A phenylalanine on a helix rich in glutamate and lysine was the most distinctive residue of this site, which lay on an HTH DNA binding domain protein from an unclassified Caudoviricetes virus. The binder was a 116-residue nanobody, numbered sequentially rather than by an antibody scheme. All structures and changes in binding described here were computed predictions, not experimental observations.

Target sequence: MSKQTEIDKLKRRIETLVYENKFLKRENDRLVKKNERMRKKEEQRMKKAEEEEKKELAYFIKQQRTSLDLTRAELARSIGVSSSRLLNYEKGEGRLEGMKEVSEKINDFRKGKNKR

Starting nanobody: EVQLVESGGGLVQAGGSLGLSCSASGLVDSILRMGWYRQAPGKQREFVARIAFYGGIKYADTVKGRFTISRDNAKNTVYLQMNSLKPEDTAVYYCSSLLISGRRYWGQGTLVTVSS

A model of the two together, with the target as the first chain:
């Protein structure tokens, strides 16, 4: 084979690779954008799910206090939290972890009272 | 710790109905939600329905209008009434509970087979 024929073959190969590279770059850009949209949707879904869990815990806290026939001040004192924090939790306001902790303390208090 | 026991699975013809139940024992005072998930062969486990003990009910879009979740207030038992069953509903159905701590427990599953 002539040296010129090998050069022509390599040039065609380069052109093919350049075209394939351009296509892959476009496809990569499309997939990156798709993934960003999917991540944003997931973040919004998780935030909405967290707010729903807070509402359920708020209702649990309020219902448990009412069933114990206690004021917020009385329950707050018994479980070692401030009255203002307990009020916020009954409104569904606060950090999810804090609301979980208070809910557990209320359960423990209720169980301890039954043992007496 | 919560133990969950499902029952009511079986073989049913398309268009038929089937009722599942799930009984909870153990730390039942700490349960925030109970619900149903399902897993068909070769697929990921998917949400079906849940009932929040201090909140509302939610359904997956694929079962809305055909399935009904309910609970017995005097017992820690939830039910899933499945109507207008389709072959696509064939799966192992798992009961799940979410506690106020955020910990989740699963039952062993019950097989539902819908034949055409």
């Amino acid at each position: 084979m002539s040296k010129q024929t090998e050069i022509d073959k390599l040039k065609r190969r380069i052109e093919t690779l350049v075209y394939e590279n351009k296509f892959l770059k476009r496809e990569n850009d499309r997939l990156v954008k798709k993934n960003e949209r999917m991540r944003k949707k997931e973040e919004q879904r998780m935030k909405k799910a967290e707010e729903e869990e807070k509402k359920e815990l708020a209702y649990f806290i309020k219902q448990q206090r009412t069933s114990l026939d206690l004021t917020r001040a009385e329950l707050a004192r018994s479980i070692g939290v401030s009255s203002s924090r307990l009020l916020n939790y009954e409104k569904g306001e606060g950090r999810l972890e804090g609301m979980k902790e208070v809910s557990e303390k209320i359960n423990d208090f209720r169980k301890g009272k039954n043992k007496r | 710790e919560v133990q969950l026991v499902e029952s009511g699975g079986g073989l049913v013809q398309a268009g038929g109905s089937l009722g599942l139940s799930c009984s909870a024992s153990g730390l039942v005072d700490s349960i925030l939600r109970m619900g149903w998930y399902r897993q068909a062969p070769g697929k990921q486990r998917e949400f079906v329905a849940r009932i929040a003990f201090y909140g509302g009910i939610k359904y997956a879009d694929t079962v809305k209008g055909r399935f009904t979740i309910s609970r017995d207030n005097a017992k820690n038992t939830v039910y899933l009434q499945m109507n207008s069953l389709k072959p696509e509903d064939t799966a192992v159905y798992y009961c799940s509970s979410l506690l106020i701590s955020g910990r989740r427990y699963w039952g062993q599953g019950t097989l539902v087979t819908v034949s055409s």

That phenylalanine, target Phe60, lay near Leu57, Tyr59 and the acidic Glu52, Glu53 and Glu56. A second helical stretch of the target contributed Ser103, Glu104, Asn107, Arg110 and Lys111. In the starting nanobody's CDR1, Ser30 hydrogen-bonded to target Asn107, Leu32 rested against Glu56 and Leu57, and Arg33 formed a salt bridge with Glu56. In CDR2, Arg50 paired with target Glu52 and Glu56, Lys58 paired with Glu52, Ala52 touched Glu56, and Tyr54 lay against Tyr59, Phe60 and Gln63. Ile100 of CDR3 spanned target Leu57, Phe60, Ser103, Glu104 and Asn107. All mutations were in the nanobody, and each variant was built on and compared with the working design, the best up to that point.

L32K+I100W was computed to be strongly unfavorable. The variant could not be placed on the target with confidence, so its contacts were unknown. Nanobody Leu32 and Ile100 had both touched target Leu57, and putting a charge at one position and a bulky indole at the other plausibly disrupted that shared nonpolar contact.

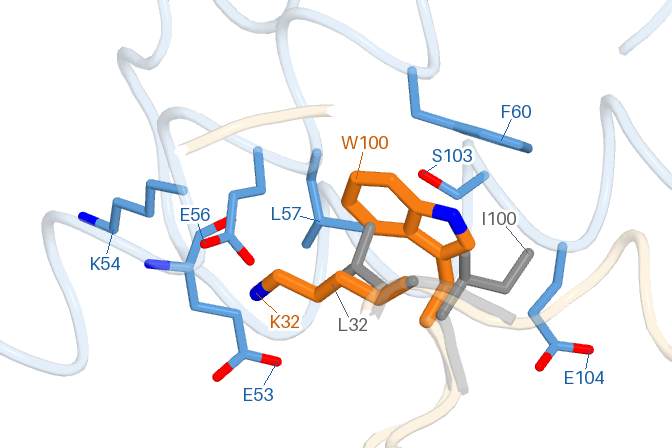
L32K+I100W overlaid on the earlier design's pose near target Glu56, Leu57 and Phe60, with old side chains gray, new ones orange and target residues blue. Each close-up shows one of several predicted models, with close polar atoms joined by dashes; a bond that most other predictions lack is treated as absent in the text.

With L32E+R50Y, computed binding went down sharply, and no reliable complex emerged. Glutamate at nanobody position 32 would have faced target Glu56, while tyrosine could not reproduce the salt bridges of Arg50 to Glu52 and Glu56. Both mutations made the binder less positive opposite an acidic surface, a likely penalty.

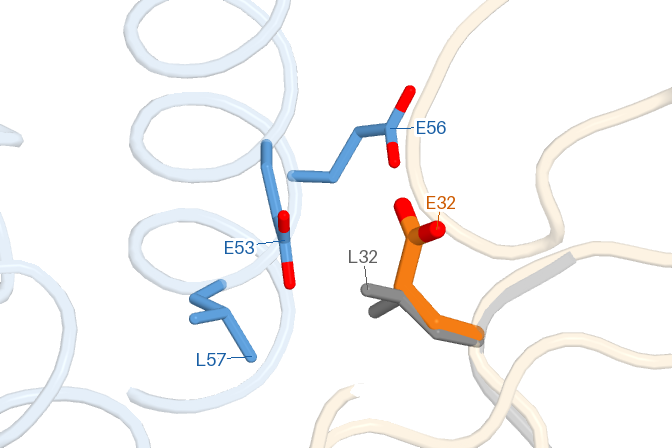
L32E overlaid on the earlier pose, beside target Glu53, Glu56 and Leu57.

L32V+R33H+G55L came out far behind in the prediction. Its binding mode was unresolved. Valine shortened the side chain that had reached target Leu57, and histidine, shorter than arginine and mostly uncharged, was a poor prospect for pairing with Glu56. Nanobody Gly55 had made no consistent contact, so any effect of leucine there was unclear.

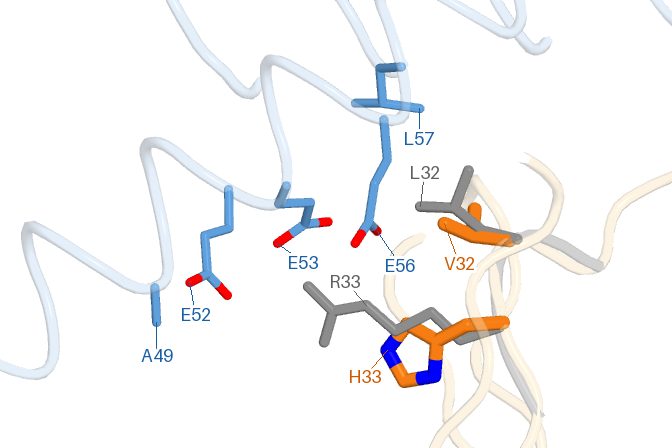
L32V and R33H overlaid on the earlier pose, with target Glu53, Glu56 and Leu57.

S30T+Y54N was predicted to be strongly beneficial and became the working design. Nanobody Thr30 only grazed target Asn107, where serine had made a hydrogen bond, and Ile100 lost its contact with that residue. Asn54 lay against target Glu56 and Tyr59, giving up the tyrosine's contacts with Phe60 and Gln63. Meanwhile, nanobody Phe53 settled onto target Tyr59 and Phe60, and Asp29 gained a salt bridge to Arg110. The benefit may have come from this rearrangement of neighbors, but it could not be assigned to either mutation alone.

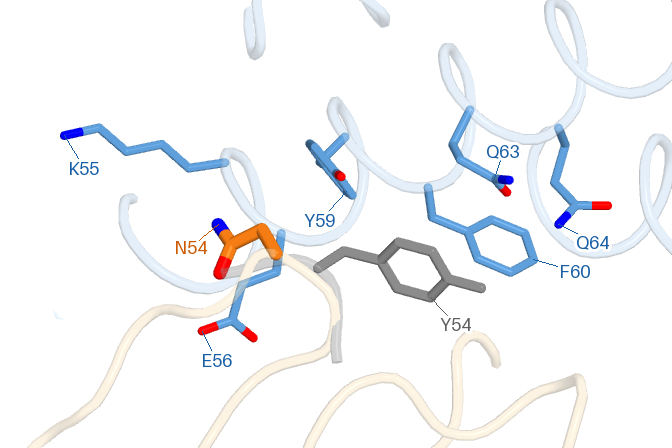
Y54N beside target Glu56, Tyr59, Phe60 and Gln63.

L32M+F53K was computed to be highly unfavorable. No dependable pose was found. Nanobody Phe53 had covered target Tyr59, Phe60 and Gln63, and a charged lysine was probably ill suited to that largely aromatic surface. Methionine kept position 32 nonpolar but lacked the branched shape of leucine.

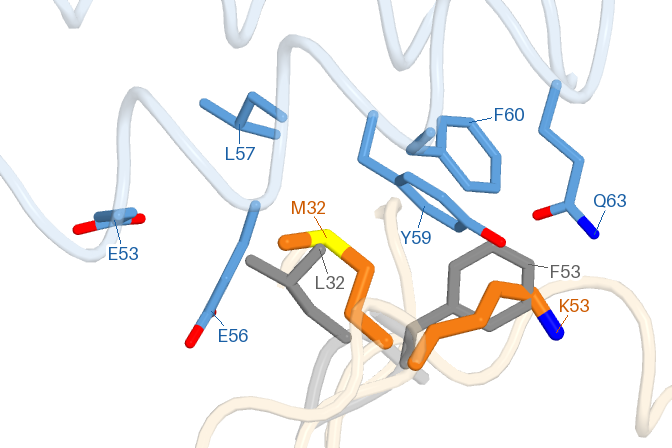
L32M and F53K near target Glu56, Leu57, Tyr59 and Phe60.

R50Y+S101R came out behind in the prediction. Nanobody Tyr50 lost the salt bridge to target Glu52 and scarcely reached Glu56. Arg101, in CDR3, kept the serine's contact with target Glu104 and paired with Asp108, but also approached the like-charged Lys111. Nanobody Asp29 exchanged target Arg110 for Asn107 and Lys111, and Thr30 met Phe60, while Leu32 left Glu56 and Ile100 left Leu57. The new contacts apparently did not repay the lost ones and the repulsion.

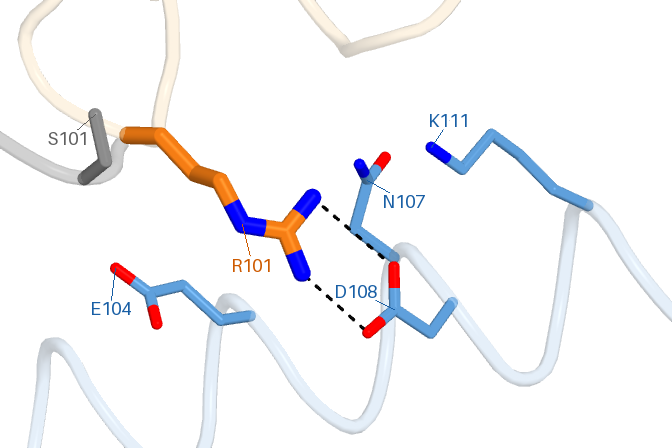
S101R with target Glu104, Asn107, Asp108 and Lys111.

For L32V+N54Y, computed binding fell steeply. The model gave no trustworthy arrangement of the two chains. Tyrosine at nanobody position 54 had been compatible with the starting complex, so suspicion fell on valine's shorter reach toward target Glu56 and Leu57, although restoring the ring may also have undone the earlier rearrangement.

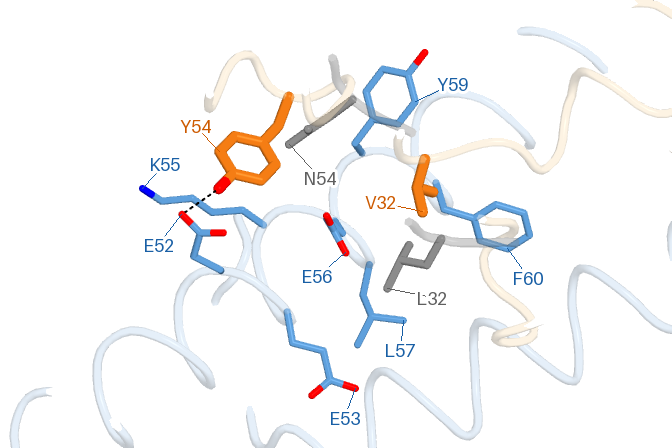
L32V and N54Y near target Glu56, Leu57, Tyr59 and Phe60.

L32R+N54K was predicted to be severely deleterious, and the nanobody's position became uncertain. Both replaced residues had touched target Glu56, so positive charges might have seemed suitable. However, Leu32 had also lain against target Leu57, and Asn54 against Tyr59, and long charged side chains may have fitted those surfaces poorly.

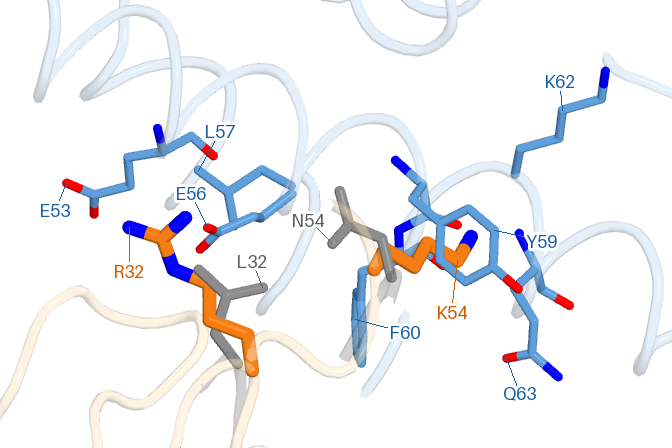
L32R and N54K overlaid on the earlier pose, among target Glu56, Leu57, Tyr59 and Phe60.

R33Y+L98P fell far behind the working design in the prediction. No credible complex remained to inspect. Tyrosine removed the charge with which nanobody Arg33 had paired with target Glu56. Leu98, in CDR3, had only brushed target Glu53, but proline there could have distorted the loop carrying Ile100.

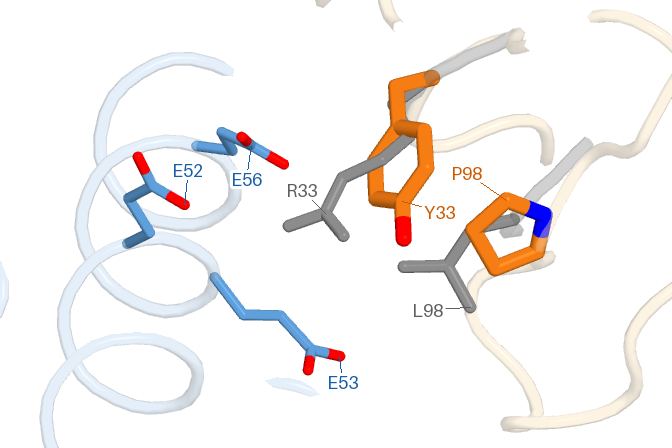
R33Y and L98P overlaid on the earlier pose, opposite target Glu52, Glu53 and Glu56.

M34V+F53I+S101T was computed to be favorable, and all three mutations were carried forward. Nanobody Ile53 preserved the packing on target Tyr59 and Phe60 and touched Glu56 in place of Gln63, while Asn54 lost its contact with Glu56. Thr101 met target Glu104 as serine had, and neither residue at CDR1 position 34 made steady contact. An aromatic ring was thus unnecessary at position 53, but these small shifts did not clearly explain the gain.

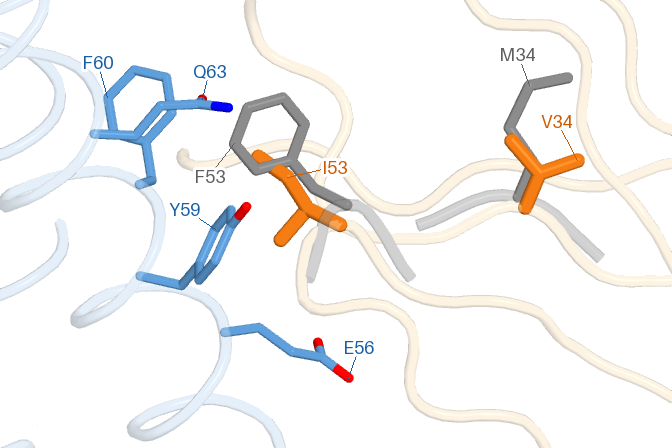
M34V and F53I, shown with target Glu56, Tyr59, Phe60 and Gln63.

With L27S+R33K+I53V, computed binding went down by a wide margin. In CDR1, Ser27 lost the leucine's faint contact with target Lys111, whereas Lys33 retained the salt bridge to Glu56. The smaller Val53 still touched target Glu56 and Tyr59 but no longer Phe60. Nanobody Val28 gained a backbone hydrogen bond to target Arg110 and packing against Lys111, and Asp29 moved from Arg110 to Asn107. Leu32 also lost target Glu56, and Ile100 lost Leu57. Thinner coverage of the nonpolar patch was a plausible cause.

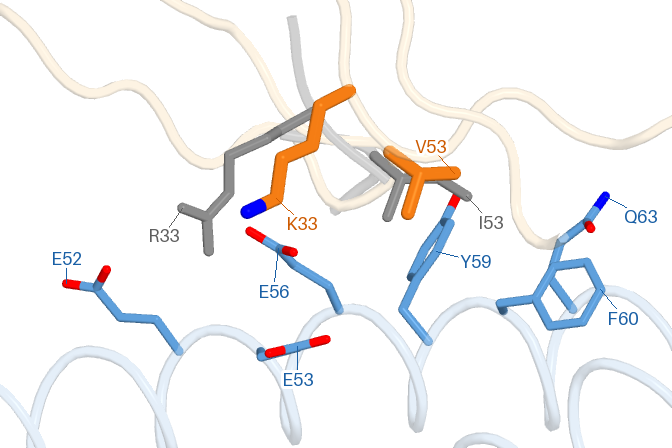
R33K and I53V facing target Glu56, Tyr59 and Phe60.

N54K+I100Y was predicted to be strongly deleterious. The variant had no well-defined placement. Nanobody Ile100 had fitted among target Leu57, Phe60, Ser103 and Glu104, a space that may have been too tight for tyrosine, as for tryptophan earlier. Lysine at position 54, where asparagine had touched target Tyr59, could also have contributed.

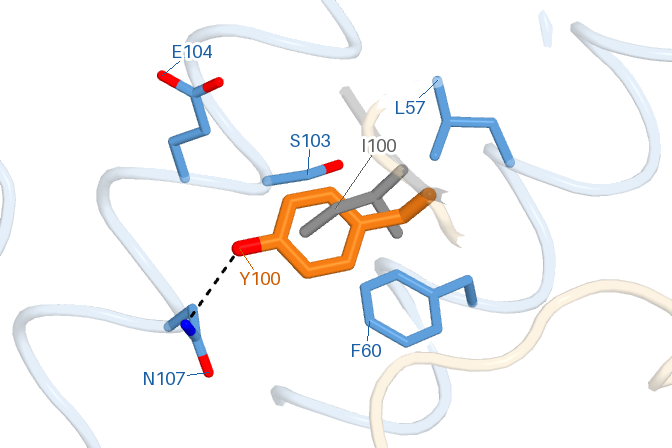
I100Y among target Leu57, Phe60, Ser103, Glu104 and Asn107.

L27E+R104E came out ahead in the prediction and was adopted as the working design. Nanobody Glu27 formed a salt bridge with target Lys111, which leucine had hardly reached. Position 104 of the nanobody's CDR3 made no persistent contact as either arginine or glutamate, and Arg50 lost its salt bridge to target Glu52. The new charge pair was the most visible explanation, although an indirect effect of R104E could not be excluded.

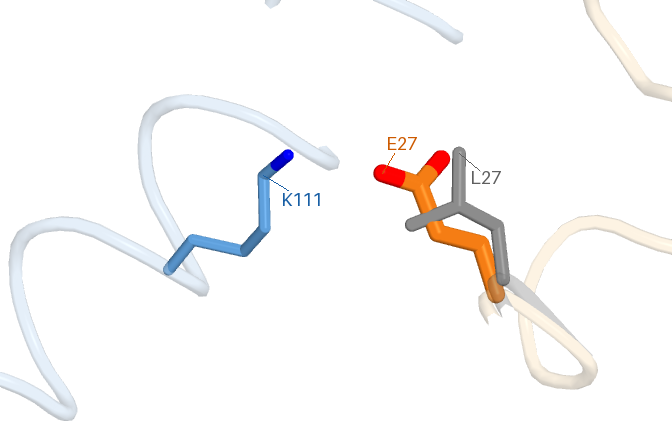
L27E beside target Lys111.

D29I+L32F was computed to be very unfavorable. Nanobody Ile29 lay against target Gln64 and Arg110 but could not keep the aspartate's salt bridge. Phe32 added target Glu53 to the leucine's contacts with Glu56 and Leu57. Nanobody Arg50 regained target Glu52 and Asn54 regained Glu56, but Glu27 parted from Lys111, Leu98 from Glu53 and Ile100 from Leu57. The extra packing seemed to be poor compensation for losing the pairing with the target's basic residues, and the larger ring may have displaced CDR3.

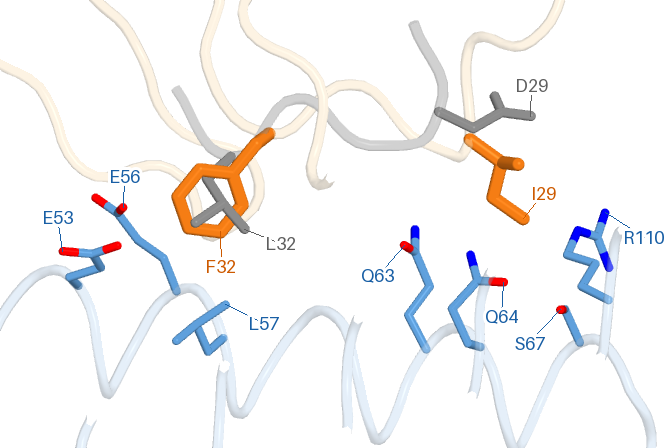
D29I and L32F with target Glu53, Glu56, Leu57, Gln64 and Arg110.

Computed binding dropped heavily with L32P+L98I+I100P. The pose could not be determined with any assurance. The original side chains had together covered target Glu53, Glu56, Leu57, Phe60, Ser103 and Glu104. Proline offers less reach and restricts the backbone, so it probably disturbed both CDR1 and CDR3, obscuring any effect of the milder L98I.

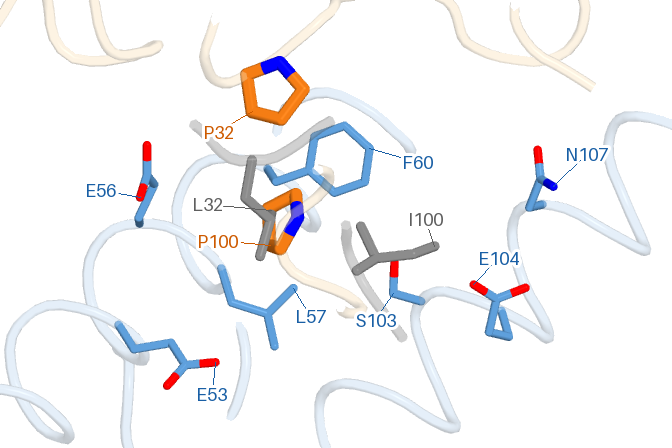
L32P and I100P near target Glu56, Leu57, Phe60 and Glu104.

I53Y+T101R came out far behind in the prediction, without a convincing complex. Nanobody Ile53 had rested on target Tyr59 and Phe60, and Thr101 on Glu104. Phenylalanine at position 53 and arginine at 101 had each allowed a defined pose before, so neither a ring nor the charge alone readily explained the result. Tyrosine's hydroxyl, or the combination, may have been responsible.

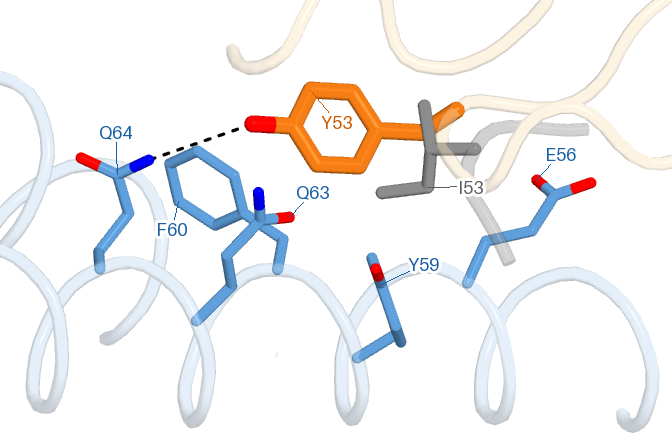
I53Y beside target Glu56, Tyr59, Phe60 and Gln63.

D29N+R33W+R50T was predicted to be highly deleterious. Nanobody Asn29 hydrogen-bonded to target Asn107 instead of pairing with Arg110, and Trp33 only skimmed Glu56, where arginine had both packed and formed a salt bridge. Thr50 lost an already marginal contact with target Glu52. The removal of complementary charges on both sides of the site was the likely cause.

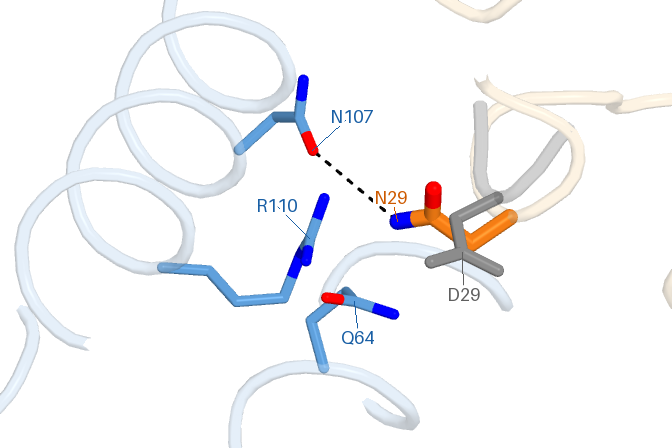
D29N near target Gln64, Asn107 and Arg110.

The best design overall carried L27E+S30T+M34V+F53I+Y54N+S101T+R104E. It came out far ahead of the starting nanobody in the prediction, with a confidently modelled interface.

Final nanobody: EVQLVESGGGLVQAGGSLGLSCSASGEVDTILRVGWYRQAPGKQREFVARIAINGGIKYADTVKGRFTISRDNAKNTVYLQMNSLKPEDTAVYYCSSLLITGREYWGQGTLVTVSS

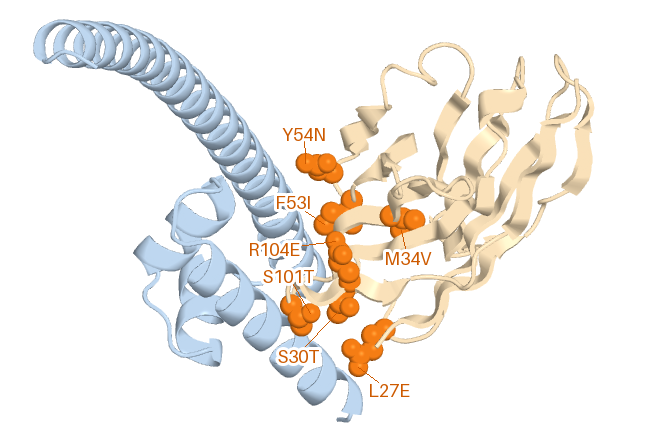
The final complex, with the target pale blue, the nanobody pale orange and side chains that differ from the start as orange spheres.

Overall, the predictions favored medium-sized aliphatic side chains over the target's nonpolar patch: Leu32 against Glu56 and Leu57, Ile53 against Tyr59 and Phe60, and Ile100 among Leu57, Phe60, Ser103 and Glu104. Around these, the favored design had compact nanobody residues, with Ala52 on target Glu56, Asn54 on Tyr59 and Thr101 on Glu104, together with Leu98 on Glu53. It also matched charges on both flanks, with nanobody Arg33 opposite target Glu56, and the acidic Glu27 and Asp29 opposite Lys111 and Arg110. The salt bridge from nanobody Arg50 to target Glu52 appeared dispensable, although no variant replacing that arginine came out ahead.

The predictions argued against any tested replacement of nanobody Leu32 or Arg33, aromatic residues or proline at position 100, lysine, valine or tyrosine at 53, lysine at 54, arginine at 101, and loss of the negative charge at 29. Because every variant combined mutations, these preferences were inferences from recurring patterns. What the model favored for this target was a closely fitted nonpolar center, bordered by complementary charges.